A binder at this site on the addiction module toxin RelE, from Alteromonadales, faced a mixed chemical problem. Much of the surface was loop, with exposed backbone groups and positively charged side chains that are at home in water, and beside these lay hydrophobic residues. Polar groups need new partners when buried, while nonpolar ones need a close fit.

Target sequence: MTEKLKNKHVGTHFTVEHCDKAIDSFEDALVSVSPHKKKKTVTNAIIQLIDRLANGKRMSKENFPQEGNLPQGKGKFNAFKKIPVRAYCWLSTKHPNTYFISHYTYKDKQKLDKRDIDKVHANWNSKEK

Starting minibinder, 71 residues: SRRRRLRRFVERVLRRKGGEFTPRQLRFLLELFREFQRATDAESYARAQQQLKSYLIQQLGPNAYFYIRPL

A model of the two together, with the target as the first chain:
Amino acid sequence: MTEKLKNKHVGTHFTVEHCDKAIDSFEDALVSVSPHKKKKTVTNAIIQLIDRLANGKRMSKENFPQEGNLPQGKGKFNAFKKIPVRAYCWLSTKHPNTYFISHYTYKDKQKLDKRDIDKVHANWNSKEK
Amino acid sequence: SRRRRLRRFVERVLRRKGGEFTPRQLRFLLELFREFQRATDAESYARAQQQLKSYLIQQLGPNAYFYIRPL
């Protein structure tokens, strides 16, 4: 019943792993989610999306859009979307069958923020270099 | 063979979707493809294959995984 985000989620097809401080950023994003009882709904929905990806299920463009480019032409990154929370992530080229979740953010608009792009790029450099 | 099927798939992507790649993305795809084509031992082949496939999934979207995986 009380589900918590795990740092690393191993599914049948992928491992979905949080970058350093990504889980902290989820707790920060939840602060803005209102009313308080919606925080549990959002948390459970995010866990279900992570489970779906890790177990090799099809992902919808509504829940898992491509959001932007990784540095140096090295790929694209996606978001898990559960309004009003987003998690930015990418499929590793270096680490087989691994998605990394960069961080979570509270968002009420579709537009990608430069601060989020910079965070994704920094975490990508840390994991893929 | 798997090598042949993946090669043909990359060639199809370049022909049909090449314009959807930025120049840097296209250059990196071609670099991964070259490494895949010239790999001669099992370890380097497996690594090159995995990296090329991962990059293709990134570029084409996560649902591309289902038809790229068996290549």

All structures and outcomes described here were computed, and none was measured in an experiment.

At the start, binder helix 2 lay against the target loop around Q72, G73 and K74. Helix 3 reached from that loop to target L91 and T93, and helix 4 met target H13, F14, R58 and F64. Each variant was made from the baseline, the best design up to that point, and compared with it.

## Variant 1: G61F/F66M

Binder G61, in the loop before helix 4, grazed target Q66, while F66 in helix 4 rested on target G56, K57 and R58. With phenylalanine and methionine in their places, the variant ranked far lower. It could not be placed reliably on the target. Glycine allows backbone angles that other residues resist, so the loop may have been strained, but neither mutation was isolated.

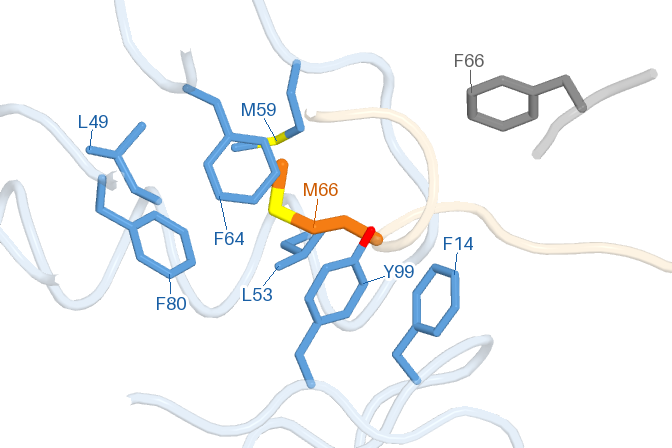
F66M laid onto the earlier pose near target F14, L53, M59 and F64, with the old side chain gray, the new one orange and target residues blue. These views use one predicted model apiece and draw its polar contacts as dashes; a bond that most other predictions lack is treated as absent in the text.

## Variant 2: R24H/G61N

Histidine replaced R24, which lay against target Q72 from helix 2, and asparagine replaced the loop glycine near target Q66. Predicted binding was much worse, again without a trustworthy pose. The loss of G61 was common to both variants so far, which made it a suspect, though R24H could also have contributed.

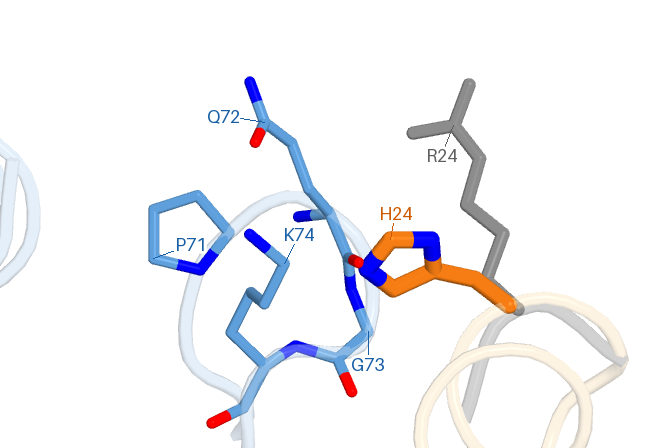
R24H laid onto the earlier pose beside target P71, Q72, G73 and K74.

## Variant 3: Y65F

Y65, in binder helix 4, set its ring against target H13 and F14, and this mutation removed only its hydroxyl. The variant ranked lower, leaving the starting design as the baseline. Phenylalanine touched the same residues, so the contacts did not explain the drop.

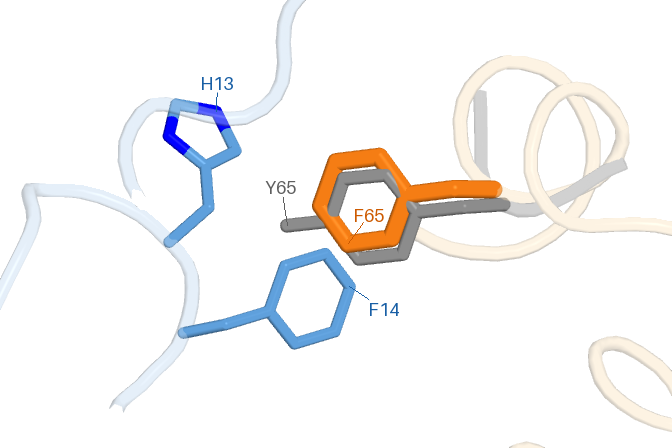
Y65F beside target H13 and F14.

## Variant 4: Q58N/L71M

Q58 in helix 3 hydrogen-bonded to target T93 and the backbone of L91, and used its own backbone to bond to target Q66. L71, the binder's last residue, had no lasting contact. With asparagine and methionine at these positions, the design was predicted to bind better and became the baseline.

N58, shorter by a methylene, gave up target T93 but kept the other bonds, settled against target G75 and bonded to the backbone of K76. Elsewhere, the backbone of binder E20 bonded to target K76, binder Q25 bonded to the backbone of target G75, and binder P62 reached target L53, while F66 left target G56. The shorter amide probably suited the exposed backbone here. M71 remained without a steady partner, making Q58N the likelier cause, although it was not tried alone.

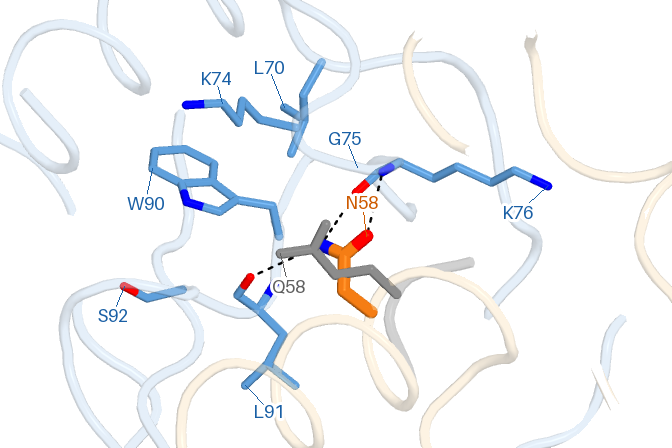
Q58N among target L70, G75, K76 and L91.

## Variant 5: Y65F

The hydroxyl of binder Y65, whose ring still met target H13 and F14, was now removed from the new baseline. The ranking was essentially unchanged, and tyrosine was retained. F65 preserved the ring contacts. Taken with variant 3, this suggested that any value of the hydroxyl depended on the rest of the design.

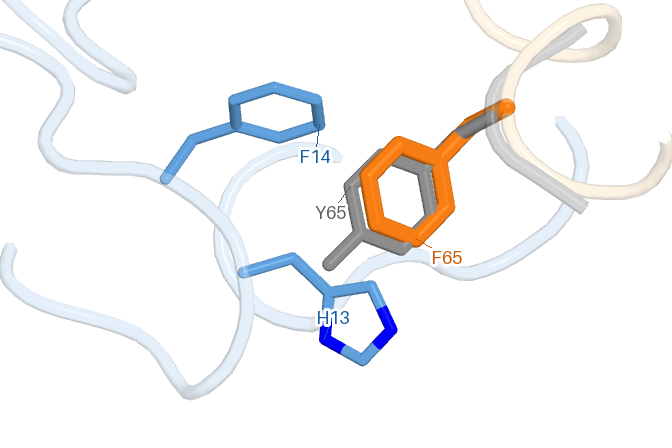
Y65F next to target H13 and F14.

## Variant 6: Q59V

Valine replaced Q59 of helix 3, which leaned on target K76 and bonded through its backbone to target Q66. This variant ranked far below the baseline.

V59 kept the backbone bond but no longer reached K76. Binder E20 and Q25 also lost their hydrogen bonds to the target, and new contacts from binder S54 and N58 did not compensate. The long, polar glutamine may have helped hold this whole region together in a way that a short, branched side chain could not.

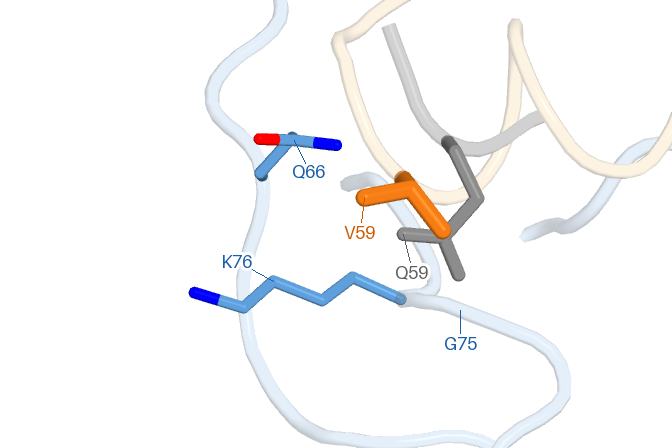
Q59V near target Q66, G75 and K76.

## Variant 7: Q25L/F66Y

Q25 in helix 2 touched target G73 and hydrogen-bonded to N69 and the backbone of G75, while binder F66 lay on target R58. Changing them to leucine and tyrosine made predicted binding far worse, and no dependable pose emerged. A leucine side chain cannot form hydrogen bonds, a plausible cost beside a polar loop, but the added hydroxyl at position 66 could not be cleared of blame.

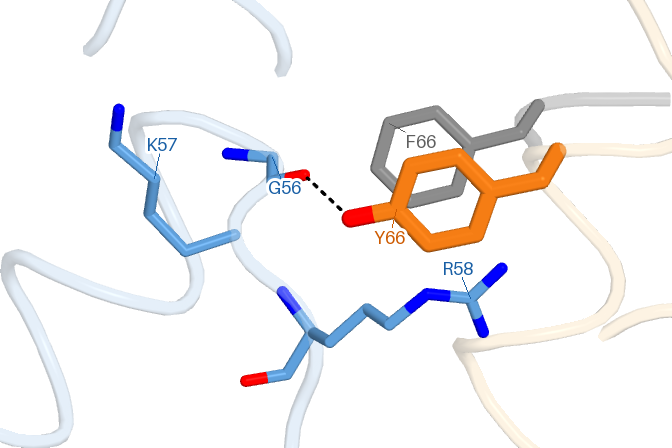
F66Y beside target G56, K57 and R58.

## Variant 8: R24E/Q25E

Neighbors in helix 2 both became glutamate: R24, which touched target Q72, and Q25, which engaged target N69, G73 and G75. The variant ranked higher, and both mutations were carried forward.

E24 still met Q72. E25 stayed against G73 and traded its earlier hydrogen bonds for a salt bridge with target K76. Binder E20 lost its bond to that lysine, and Y55 lost contact with target G75. Negative charge probably suited a stretch of target bearing K74 and K76, though the benefit could have come from the salt bridge, the charge reversal at position 24, or both.

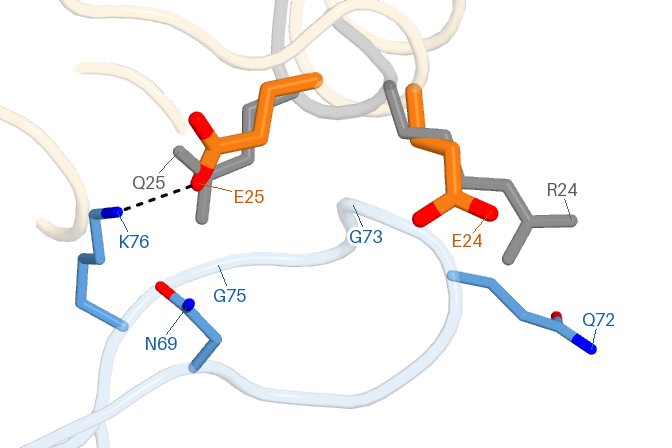
R24E/Q25E alongside target N69, Q72, G73, G75 and K76.

## Variant 9: E25D/S54V

Binder E25, the partner of target K76, was shortened to aspartate. S54 in helix 3, which only brushed target L91, S92 and T93, became valine. The pair was predicted to bind worse.

V54 fitted against those residues, and binder Y55 and N58 gained contacts. However, D25 lost the salt bridge and scarcely reached target G73, while binder E24, Q50 and Q51 lost packing contacts. Aspartate kept the charge but apparently lacked the reach, and valine may also have shifted helix 3.

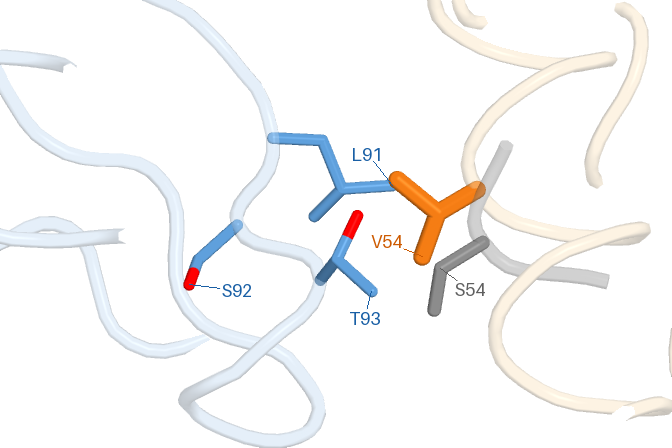
S54V beside target L91, S92 and T93.

## Variant 10: E25D/G61A

Aspartate again replaced the salt-bridging E25, this time with alanine in place of binder G61 near target Q66. The design ranked much lower, and its position on the target was uncertain. Every variant that replaced G61 had now lacked a reliable pose, hinting that even a methyl group was unwelcome there, although each carried a second mutation.

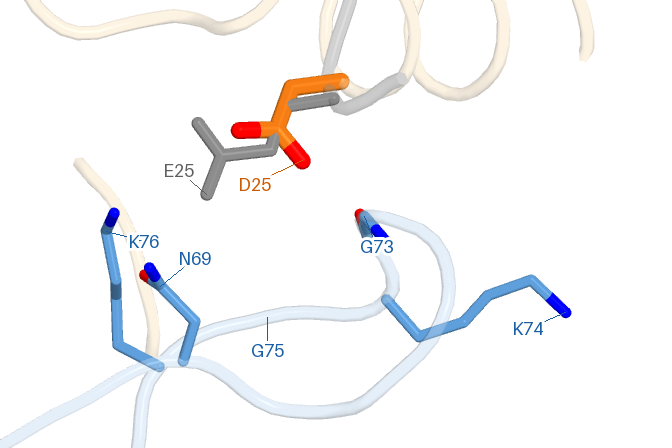
E25D laid onto the earlier pose near target N69, G73, K74 and K76.

## Variant 11: F66H

In the current baseline, F66 of helix 4 touched only target G56. With histidine there, the design was predicted to bind better, and it became the new baseline. H66 made no persistent contact with the target, so the contacts offered no explanation. One possibility was that a smaller, more polar ring was better suited to the watery edge of the interface.

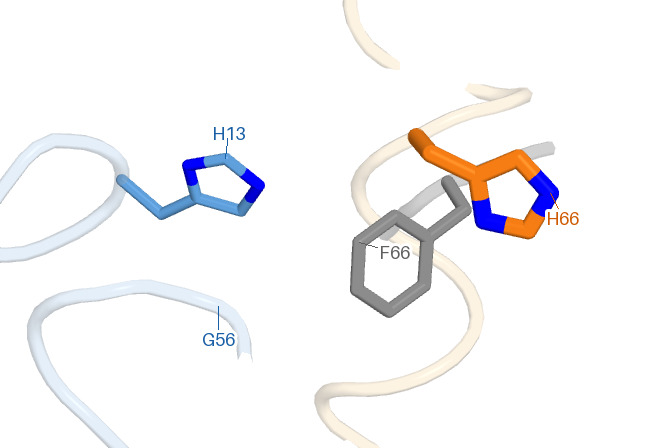
F66H with target H13 and G56.

## Variant 12: E25K

This mutation reversed the charge of binder E25, which rested on target G73 and paired with K76. It ranked far lower and yielded no credible pose. Lysine probably turned attraction to K76 into repulsion. As a single mutation, it gave the clearest evidence that position 25 mattered.

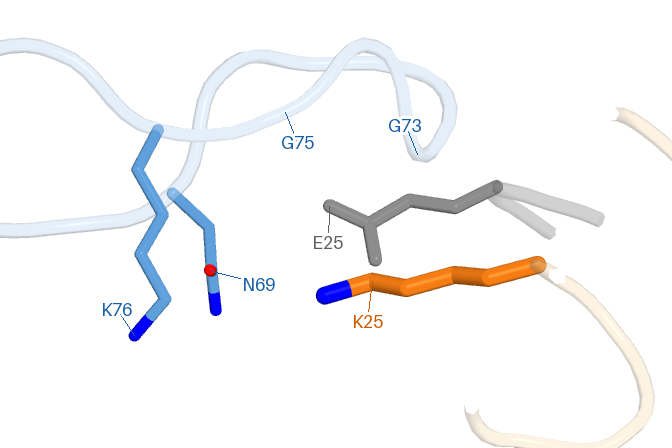
E25K near target N69, G73, G75 and K76.

## Variant 13: E25K/P62F

The same charge reversal opposite target K76 was combined with phenylalanine at P62, a helix 4 residue nestled among target F14, L53, M59 and F64. Predicted binding was far worse, with no well-defined complex. The large ring may have overfilled this hydrophobic patch, but E25K alone had been enough for such a drop, so the effect of P62F remained unknown.

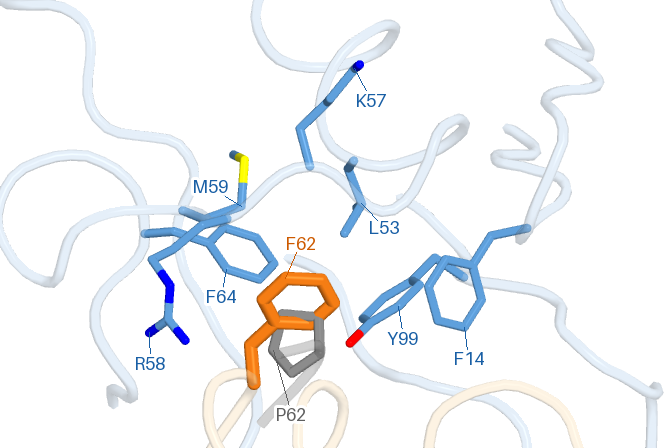
P62F among target F14, L53, M59 and F64.

## Variant 14: N58H

Histidine replaced N58 of helix 3, which fitted against target G75 and L91 and hydrogen-bonded to target Q66 and the backbones of K76 and L91. The variant ranked far below the baseline and could not be positioned with confidence. Both glutamine and asparagine had been accommodated here, so a rigid, bulkier ring probably could not reproduce the hydrogen-bond geometry of an amide.

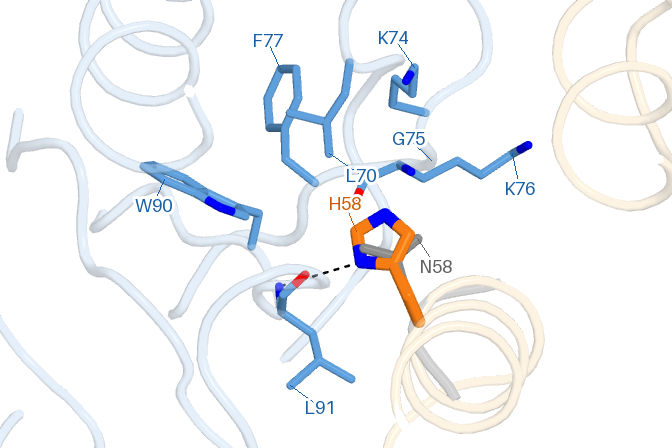
N58H among target L70, G75, K76, W90 and L91.

## Variant 15: E24F/Y55R

Binder E24, against target Q72, became phenylalanine. Y55 in helix 3, which lay along target K74 and bonded to the backbone of G73, became arginine. The design was predicted to bind much worse, and its pose was too uncertain to read contacts from. Both mutations made the binder more positive near the target's lysines, a likely penalty, though their separate shares were unknown.

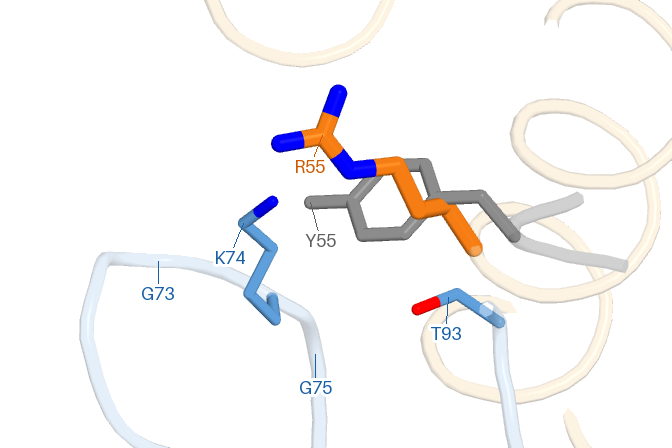
Y55R near target G73, K74, G75 and T93.

## Variant 16: Y55H/Y65F

Two binder tyrosines changed: Y55, the partner of target G73 and K74, to histidine, and Y65, on target H13 and F14, to phenylalanine. This combination ranked far lower.

H55 still touched K74 but lost the bond to G73, while F65 kept its contacts. Binder Q51 left target T93, and N58 left target G75 and bonded to the K76 backbone through its own backbone instead. Binder S54 gained contacts with target L91 and S92. Histidine was probably too short to stand in for tyrosine, but Y65F had once been costly alone and may have contributed.

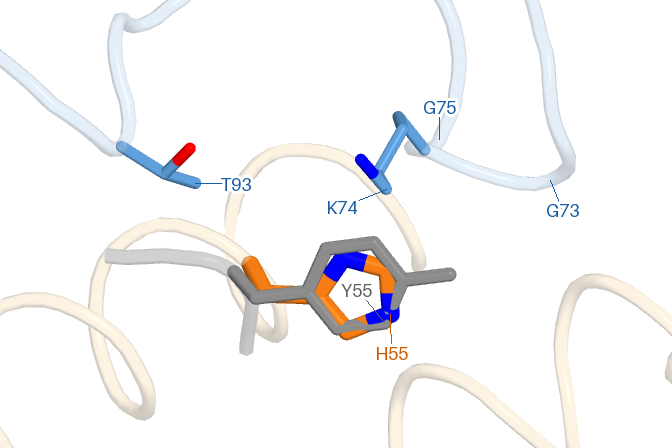
Y55H near target G73, K74, G75 and T93.

## What the predictions favored

The best design was variant 11, which carried R24E/Q25E/Q58N/F66H/L71M. It ranked far higher than the start, and its interface was predicted with confidence.

Final sequence: SRRRRLRRFVERVLRRKGGEFTPEELRFLLELFREFQRATDAESYARAQQQLKSYLINQLGPNAYHYIRPM

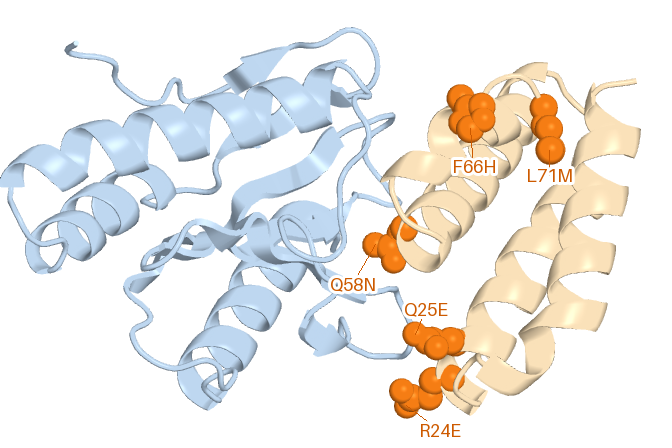
The whole final complex, with the target pale blue, the binder pale orange and side chains that differ from the start as orange spheres.

Along the target stretch from Q72 to K76, the predictions favored polar side chains of suitable length and charge. On the binder, these were glutamates at 24 and 25, the latter reaching target K76, a tyrosine at 55 to bond with the target backbone, a small amide at 58 and glutamine at 59.

In helix 4, binder P62 covered the hydrophobic patch and Y65 set an aromatic ring on target H13 and F14, while histidine was preferred to phenylalanine at the peripheral position 66. Binder F28, Q50, Q51, I57 and N63 also carried contacts but were never varied.

The predictions most clearly disfavored lysine at binder position 25, histidine at 58 and valine at 59. Paired mutations suggested, less firmly, avoiding a shorter or nonpolar residue at 25 and any replacement of Y55 or the loop glycine G61.